Mutating a minibinder against a NUDIX domain-containing protein

The target was a NUDIX domain-containing protein from an Acidimicrobiales bacterium.

Target sequence: MPELCVSAIVVDDERLLLVRRGRGRAQGTWSLPGGRVADGETLAEAVVRELAEETGVEGVCGRLVGLVELVDDGPHQVVLAHEVSLLEATEPEPGDDAAEARWVPLADVVDLQLAPGLAELLHDHEVISTIA

Starting binder sequence: QKVYLIINFNSFESIKKFLEFFIKFTDNEELKKELRKVLKKGKNVKEILVEALKVAMEFREIDSDILIRYVVEIFVEIFKENGDEDAIEEVKSQ

Predicted structure:
């Protein structure tokens, strides 16, 4: 059984919220906010919790967008990506829960070193229009 | 490098792909058998998904596997996106 994880697609003003991992093999790689689902959580609860923990952003979990299976050298993981709407009308700012969090213009996302499968997921869901 | 599957949940057709993925990785052999029957019987994708939801909801009551709970949530969201919330309520009421 793979580890079950969630991720949050938060788009505001044509920018995507991304986090950068600061340690290990993933150093310098950008991914969606997210993480493991805790015992007793629903998917929606896990999405909102991880988003807040890593970025300080509060949102409402929306629809399930897609799935990415990761089977490489790390743990076998399934990541369930969800759209998330911002809870407040104010401009969100990244918290200091993650190594780095940034609002990235959609046009610039393809220029980043992205986590495996992320570019394809974002393109298939029409968040970005180009895969590098 | 990495081997991965990407599924975009924007259609009933993509959910059949997810069912095949789920069947591969669930540890519950009885659930696998029932979902394989559902995939074989299907005349159309919507009918397959209604039957798969019935199976998933039944096993959710007797198996604490967290993946089964998420399969139910995924099906519910797909039915909502396709405007078929009545199918969800009918299955729940039985």
């Amino acid at each position: 059984m793979p580890e079950l994880c969630v991720s949050a697609i938060v788009v505001d003003d044509e920018r995507l919220l991304l986090v950068r991992r600061g340690r290990g093999r993933a150093q310098g790689t950008w991914s969606l906010p997210g993480g493991r689902v805790a015992d007793g959580e629903t998917l929606a609860e896990a999405v909102v919790r991880e988003l807040a923990e890593e970025t300080g952003v509060e949102g409402v979990c929306g629809r399930l967008v897609g799935l990415v299976e990761l089977v490489d050298d790390g743990p076998h993981q399934v990541v369930l990506a969800h759209e998330v709407s911002l809870l407040e009308a104010t401009e969100p700012e990244p918290g200091d829960d993650a190594a780095e969090a940034r609002w990235v213009p959609l046009a610039d996302v393809v220029d980043l070193q992205l986590a495996p499968g992320l570019a394809e997921l974002l393109h298939d869901h029409e968040v970005i229009s180009t895969i590098a | 490098q990495k081997v991965y599957l990407i599924i975009n949940f924007n259609s009933f057709e993509s959910i059949k792909k997810f069912l095949e993925f789920f069947i591969k990785f669930t540890d519950n052999e009885e659930l696998k058998k029932e979902l394989r029957k559902v995939l074989k019987k299907g005349k159309n994708v919507k009918e397959i998904l209604v039957e798969a939801l019935k199976v998933a909801m039944e096993f959710r009551e007797i198996d604490s596997d967290i993946l089964i709970r998420y399969v139910v949530e995924i099906f519910v969201e797909i039915f909502k996106e396709n405007g078929d919330e009545d199918a969800i309520e009918e299955v729940k009421s039985q």

Every structure and binding outcome below was computed rather than measured.

1. The first variant carried p.Asn8His/p.Tyr70Phe/p.Glu73Val. In the starting binder, the initial baseline, Asn8 touched target Asp124, while Tyr70 and Glu73 lay against target Thr42 and Leu43 and hydrogen-bonded to the nearby target backbone. Following these mutations, the target was predicted to be bound less well. No reliable pose emerged, so the cause remained uncertain, although neither phenylalanine nor valine can form conventional side-chain hydrogen bonds. The baseline was kept.

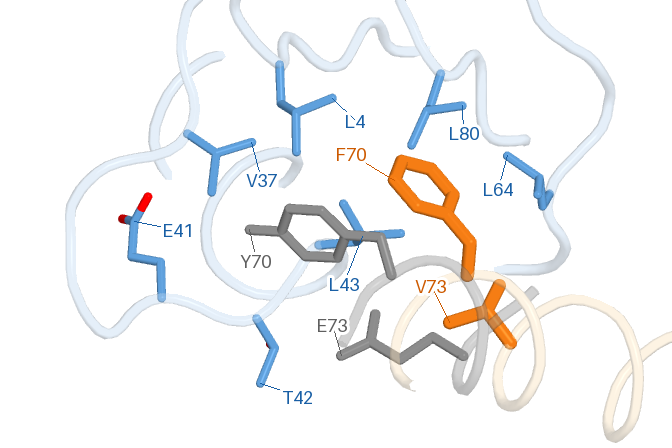
Mutations p.Tyr70Phe/p.Glu73Val laid onto the earlier pose, with old side chains gray, new ones orange, and target residues including Glu41, Thr42 and Leu43 blue. Here and below, any dashes link polar atoms that lie close in one sampled model; the text counts only contacts that most of the models share.

2. Before p.Val3Lys/p.Asn8Met/p.Ile66Pro, binder Val3 grazed target Glu69 and Leu70, Asn8 met target Asp124, and Ile66 met target Leu4. With these mutations, the modelled association improved, and the variant became the baseline. Lys3 made a backbone hydrogen bond with target Val71, Met8 lay against target Leu121, Asp124 and His125, and Pro66 had no lasting contact. Binder Lys2 and Tyr4 also gained polar links to target Glu120. Longer strand pairing and fuller coverage of the target helix may both have helped.

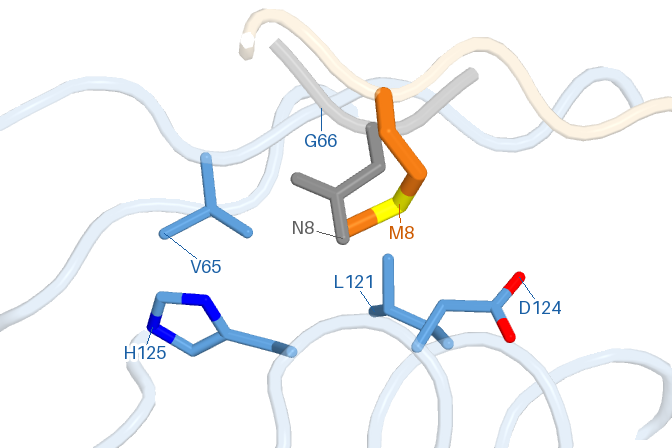
Mutation p.Asn8Met beside target Leu121, Asp124 and His125.

3. The mutation p.Glu73Gly removed a binder side chain that now only brushed target Thr42 and Leu43. The result was a weaker predicted binder, which was set aside. Gly73 made no persistent contact. So light a touch hardly explained the loss, but glycine may have loosened the binder's fourth helix, or the carboxylate may have suited the start of the target helix at Leu43.

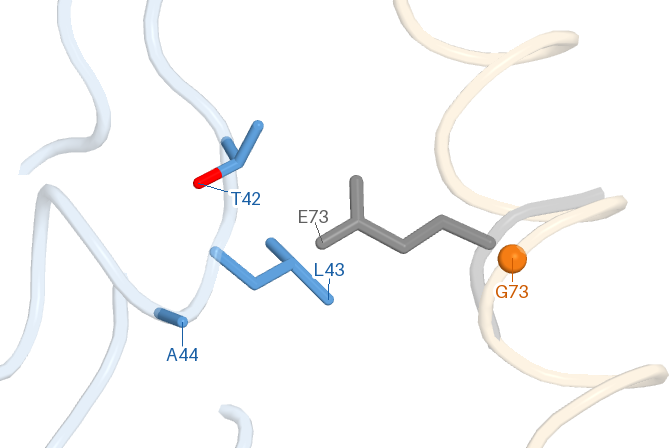
Mutation p.Glu73Gly beside target Thr42, Leu43 and Ala44.

4. In p.Phe18Leu/p.Glu73Val, the same glutamate was replaced along with binder Phe18, which rested on target Leu67. The variant was expected to fall short of the baseline and was dropped. Val73 settled against target Leu43, but Leu18 scarcely reached target Leu67, and binder Tyr70 lost its hold on target Glu41 and Leu43. Either loss could have outweighed the new hydrophobic contact.

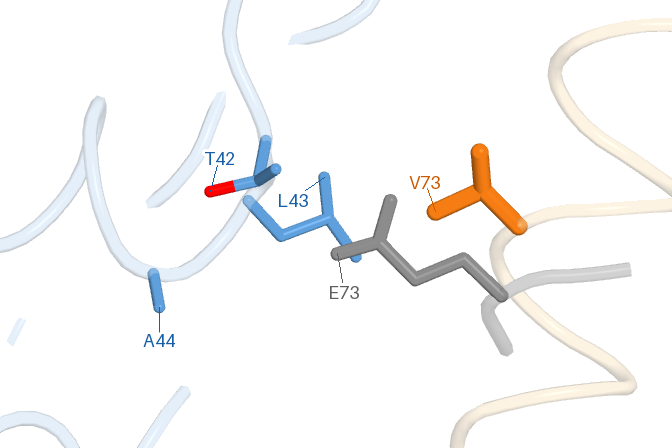
Mutation p.Glu73Val beside target Thr42, Leu43 and Ala44.

5. The mutations p.Lys3Phe/p.Phe9Leu/p.Phe18Leu altered binder Lys3, beside target Val71 and Asp72, Phe9, spread over target Leu64 to Leu67, and Phe18, also on target Leu67. Following the change, predicted binding was poorer, and the baseline stood. Phe3 kept the lysine's contacts, but Leu9 lost target Leu67 and Leu18 only skimmed it. The smaller leucines probably could not cover this hydrophobic strand as the rings had.

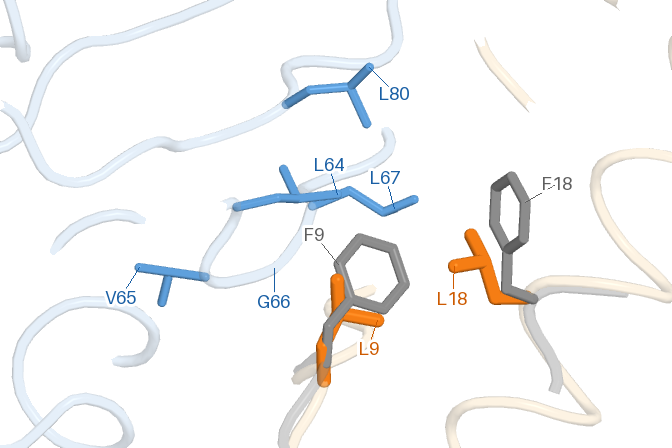
Mutations p.Phe9Leu/p.Phe18Leu beside target Leu64 to Leu67 and Leu80.

6. In p.Leu5Val/p.Ile6Tyr, both sites lay on the binder's strand, where Leu5 paired with target Glu69 and Ile6 touched target Val68, Gly117, Glu120 and Leu121. With these mutations, the computed association seemed to hold, and the baseline was retained. Val5 preserved the backbone bond. Tyr6 gave up target Gly117 and Leu121 but hydrogen-bonded to target Asp124, perhaps an even exchange of packing for polar contact.

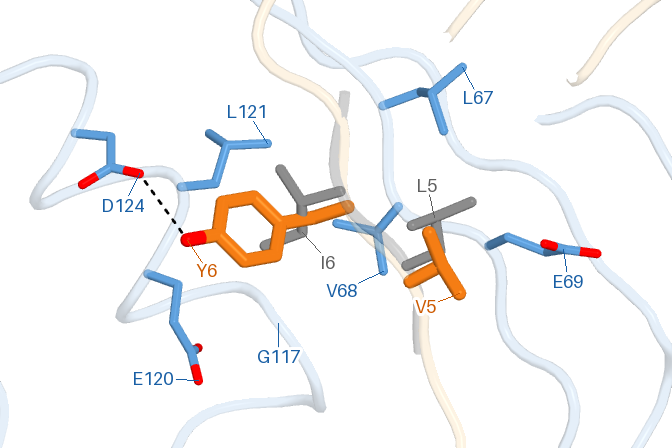
Mutations p.Leu5Val/p.Ile6Tyr beside target Val68, Glu69, Glu120 and Asp124.

7. Before p.Lys2Tyr/p.Phe25Ser, binder Lys2 formed a salt bridge with target Glu120, and Phe25 sat among target Pro2, Glu69 and His76. The swap left a binder predicted to be weaker, and it was not kept. Tyr2 leaned on target Pro116, while Ser25 only grazed target Met1 and Pro2. Loss of the ring's packing was a plausible cause, although the salt bridge disappeared too.

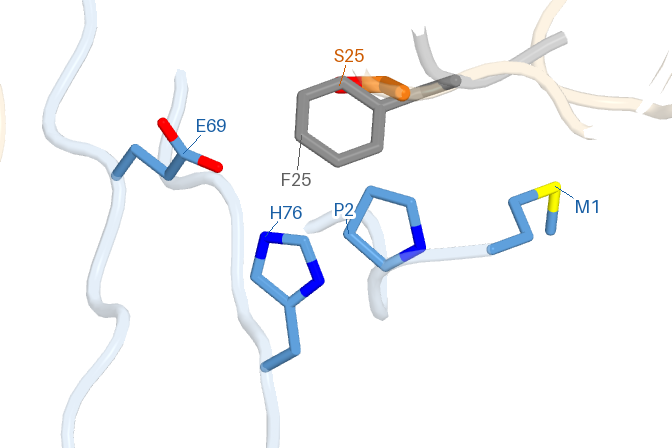
Mutation p.Phe25Ser beside target Met1, Pro2, Glu69 and His76.

8. The pair p.Lys2Arg/p.Glu73Arg replaced the binder lysine that bridged to target Glu120 and the glutamate near target Thr42 and Leu43. Given these mutations, the variant was expected to trail the baseline, which stayed in place. Arg2 left the salt bridge to hydrogen-bond with target Asp72, Pro75 and Gln77, while Arg73 hardly met target Thr42. The added bonds did not explain the decline. Possibly a positive charge at position 73 was ill suited to the start of a target helix.

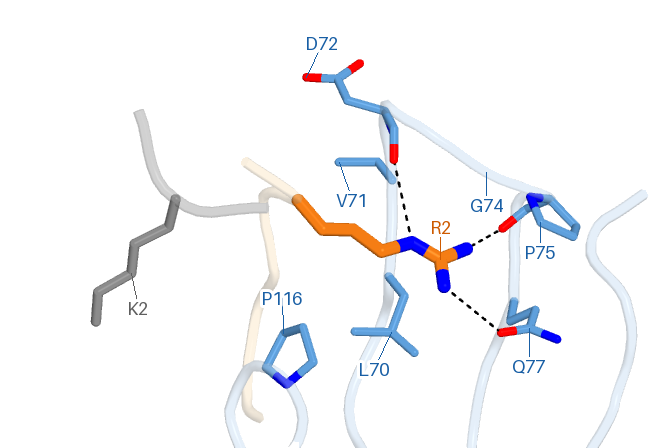
Mutation p.Lys2Arg, with the old binder laid onto the new pose, beside target Asp72, Pro75, Gln77 and Pro116.

9. The single mutation p.Glu81Gln neutralized a residue of the binder's fourth helix that lay against target Arg63. Following it, the target was predicted to be bound better, and the variant became the baseline. Gln81 kept that contact, added target Leu64 and hydrogen-bonded to its backbone. An amide can donate a hydrogen bond where a carboxylate cannot, which probably suited this stretch of backbone.

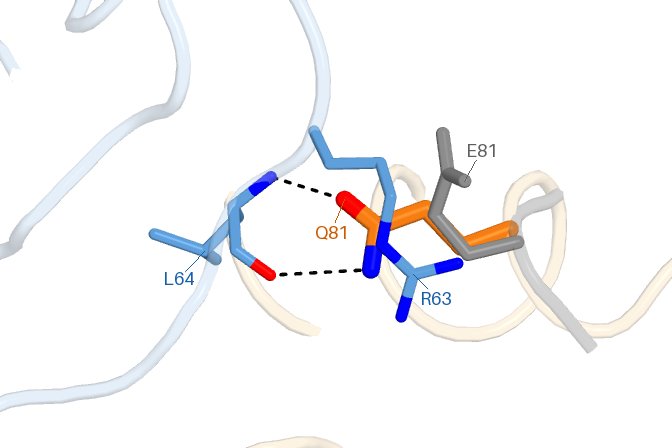
Mutation p.Glu81Gln beside target Arg63 and Leu64.

10. Of the binder residues changed by p.Gln1Ser/p.Glu77Met/p.Ile88Leu, only Glu77 approached the target, lightly touching its Gly62 and Leu64. With these mutations, the modelled association improved, and all were carried forward. Met77 nestled against target Leu64 and His82, and binder Gln81 gained a backbone hydrogen bond to target Arg63. Ser1 and Leu88 made no stable contact, so the methionine's hydrophobic packing was the likeliest contributor, though it was not tested alone.

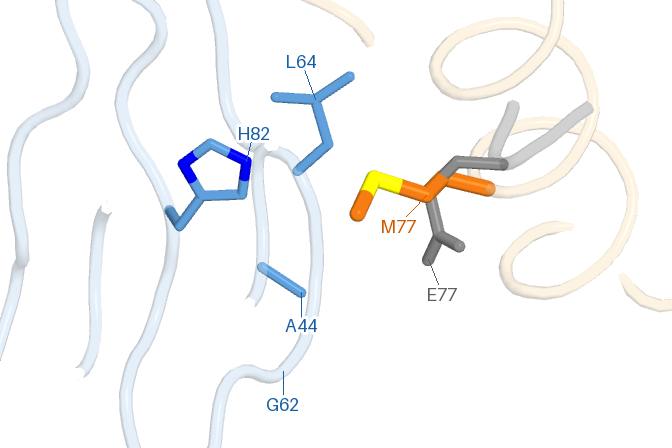
Mutation p.Glu77Met beside target Gly62, Leu64 and His82.

11. The mutations p.Phe21Arg/p.Tyr70Arg replaced two binder rings. Phe21 covered target Leu67, Glu69 and Val78, while Tyr70 touched target Leu4, Val37 and Leu43 and bonded to the backbone of target Glu41. The binder ended up stronger in the prediction and became the baseline. Arg21 formed a salt bridge with target Glu69. Arg70 still touched target Leu4 and Val37 and bonded to the backbones of target Ala38 and Glu41. Both arginines plausibly suited this acidic target, but their contributions could not be separated.

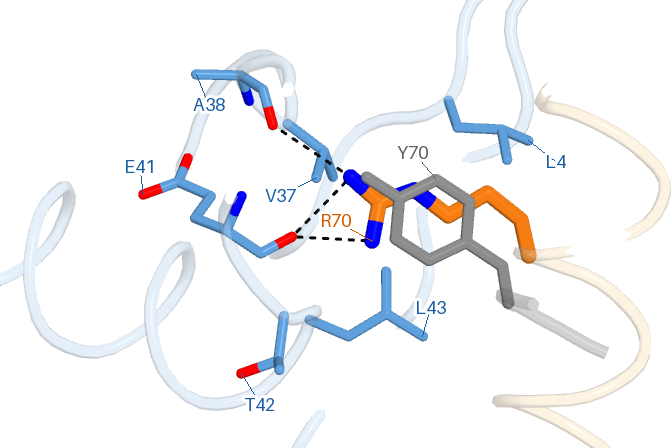
Mutation p.Tyr70Arg beside target Leu4, Val37, Ala38 and Glu41.

12. Before p.Ile6Val/p.Phe18Met/p.Phe25Ile, binder Ile6 met target Gly117, Glu120 and Leu121, Phe18 met target Leu67, and Phe25 met target Pro2, Glu69, His76 and Val78. The variant was expected to fall far short of the baseline and was discarded. It could not be placed on the target with confidence. Removing both rings may have spoiled the fit, even though their replacements were hydrophobic.

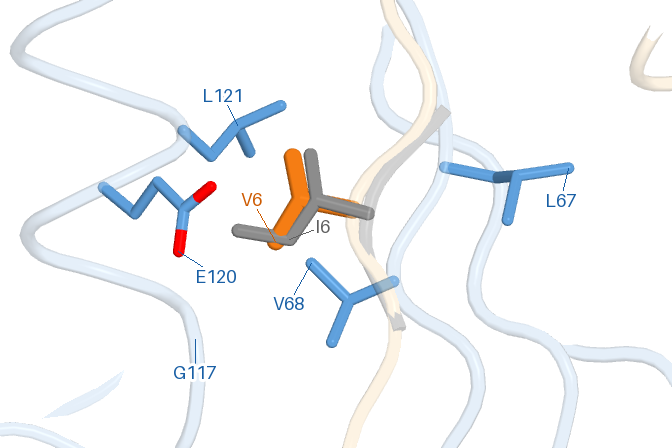
Mutation p.Ile6Val beside target Gly117, Glu120 and Leu121.

13. The set p.Tyr4Trp/p.Ile74Leu/p.Gln81Trp changed binder Tyr4, against target Pro116, Gly117 and Glu120, Ile74, against target Leu43 and Leu80, and Gln81, hydrogen-bonded to target Arg63 and Leu64. Following these mutations, predicted binding was far poorer, and the baseline stood. Trp4 and Leu74 kept their predecessors' partners, whereas Trp81 rested on target Gly62 and Arg63 without hydrogen bonds. That loss offered the clearest explanation, although altered shape at the other sites could have contributed.

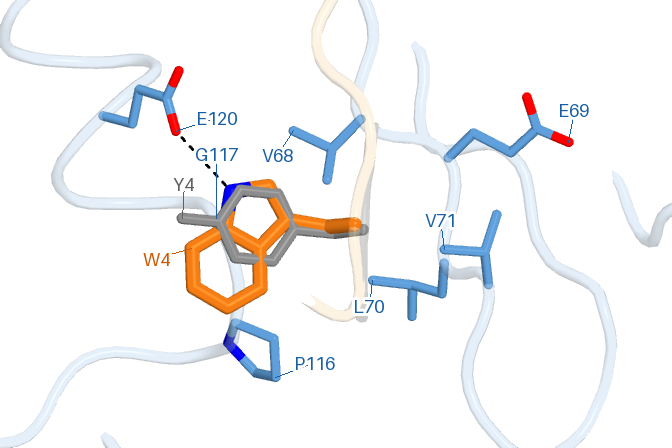
Mutation p.Tyr4Trp beside target Pro116, Gly117 and Glu120.

14. In p.Phe9Leu/p.Phe25Met/p.Asn82Asp, the binder sites were Phe9, over target Leu64 to Leu67, Phe25, among target Pro2, Glu69, His76 and Val78, and Asn82, just reaching target Arg63. With these mutations, the computed association deteriorated sharply, and none was kept. Leu9 lost target Leu67, Met25 lost target His76, and Asp82 remained marginal. Reduced aromatic coverage of the target's sheet was the probable cause.

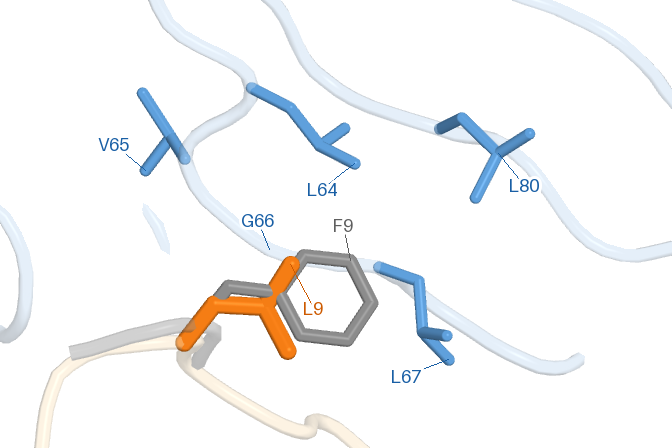
Mutation p.Phe9Leu beside target Leu64, Val65, Gly66 and Leu67.

15. The pair p.Lys2Asn/p.Ile6Val changed binder Lys2, bridged to target Glu120, and Ile6, against target Gly117, Glu120 and Leu121. The result was predicted to bind much like the baseline, which was retained. Val6 kept the same partners, while Asn2 disengaged and binder Tyr4 lost its hydrogen bond to target Glu120. Those polar links therefore appeared dispensable. The tolerance of Val6 also pointed toward the ring replacements as the trouble in variant 12.

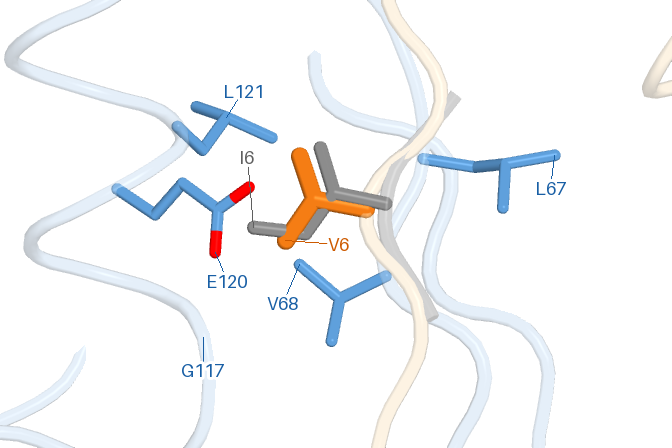
Mutation p.Ile6Val beside target Val68, Gly117, Glu120 and Leu121.

16. The mutations p.Tyr4His/p.Phe9Trp/p.Phe25His exchanged the binder rings that lay near target Pro116, Leu67 and His76, respectively. Given these changes, the variant was expected to bind far less well than the baseline and was dropped. No dependable pose was found, leaving the new contacts unknown. Aromatic character alone seemed insufficient, perhaps because tryptophan was too bulky or histidine too small and polar.

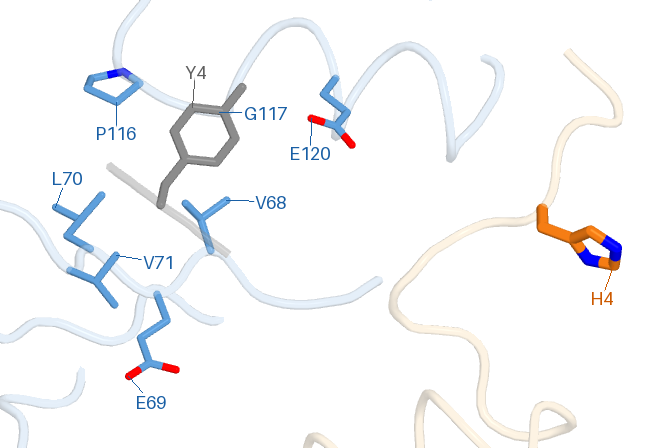
Mutation p.Tyr4His laid onto the earlier pose, beside target Pro116, Gly117 and Glu120.

17. Before p.Ile6Arg/p.Arg21Lys/p.Leu67Tyr, binder Ile6 lay against target Gly117, Glu120 and Leu121, Arg21 paired with target Glu69, and the binder's own Leu67 touched target Met1. Following these mutations, the target was predicted to be bound far worse, and the baseline remained. The pose was too uncertain to assign contacts. Burying a charge beside target Leu121 was one possible cause, but the other mutations could not be excluded.

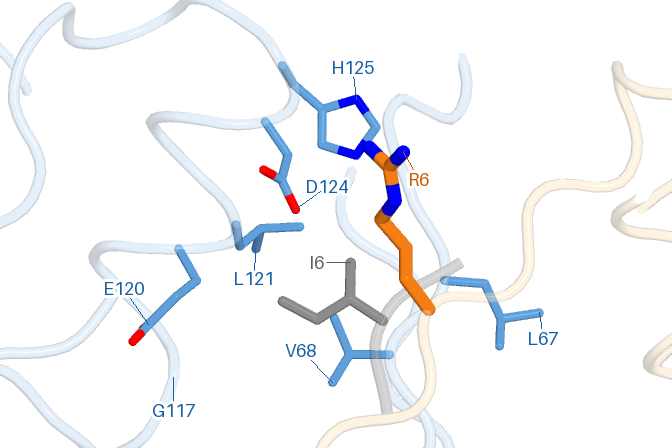
Mutation p.Ile6Arg beside target Val68, Glu120, Leu121 and Asp124.

The best design was variant 11, which was predicted to bind far better than the starting binder and had a confidently modelled interface. It combined the mutations of variants 2, 9, 10 and 11: p.Gln1Ser/p.Val3Lys/p.Asn8Met/p.Phe21Arg/p.Ile66Pro/p.Tyr70Arg/p.Glu77Met/p.Glu81Gln/p.Ile88Leu.

Final binder sequence: SKKYLIIMFNSFESIKKFLERFIKFTDNEELKKELRKVLKKGKNVKEILVEALKVAMEFREIDSDPLIRRVVEIFVMIFKQNGDEDALEEVKSQ

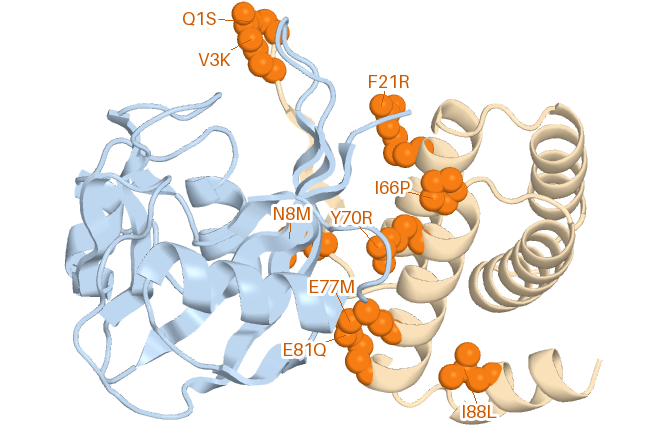
The whole final complex, with the target pale blue, the binder pale orange and side chains that differ from the start as orange spheres.

The predictions favored a binder whose backbone at positions 3, 5, 7 and 9 paired with target Val71, Glu69, Leu67 and Val65, and whose phenylalanines at 9, 18 and 25 covered the adjoining surface. Facing the target helix around Leu121, binder position 6 accepted isoleucine, valine or tyrosine, and methionine at 8 accompanied a gain. Binder Ile74 and Met77 supplied hydrophobic contact near target Leu43.

Around this core, the predictions favored polar side chains with specific partners: arginine at 21 for target Glu69, arginine at 70 for the backbone of target Ala38 and Glu41, glutamate at 73 for that of target Leu43, and glutamine at 81 for that of target Leu64. Only positions 73 and 81 were tested by single mutations, so the other preferences were less certain. The changes to avoid, on the same predicted evidence, were replacing the phenylalanines at 9, 18 or 25, removing Glu73, giving up the hydrogen bonding of Gln81 and, more tentatively, placing a charge at binder position 6.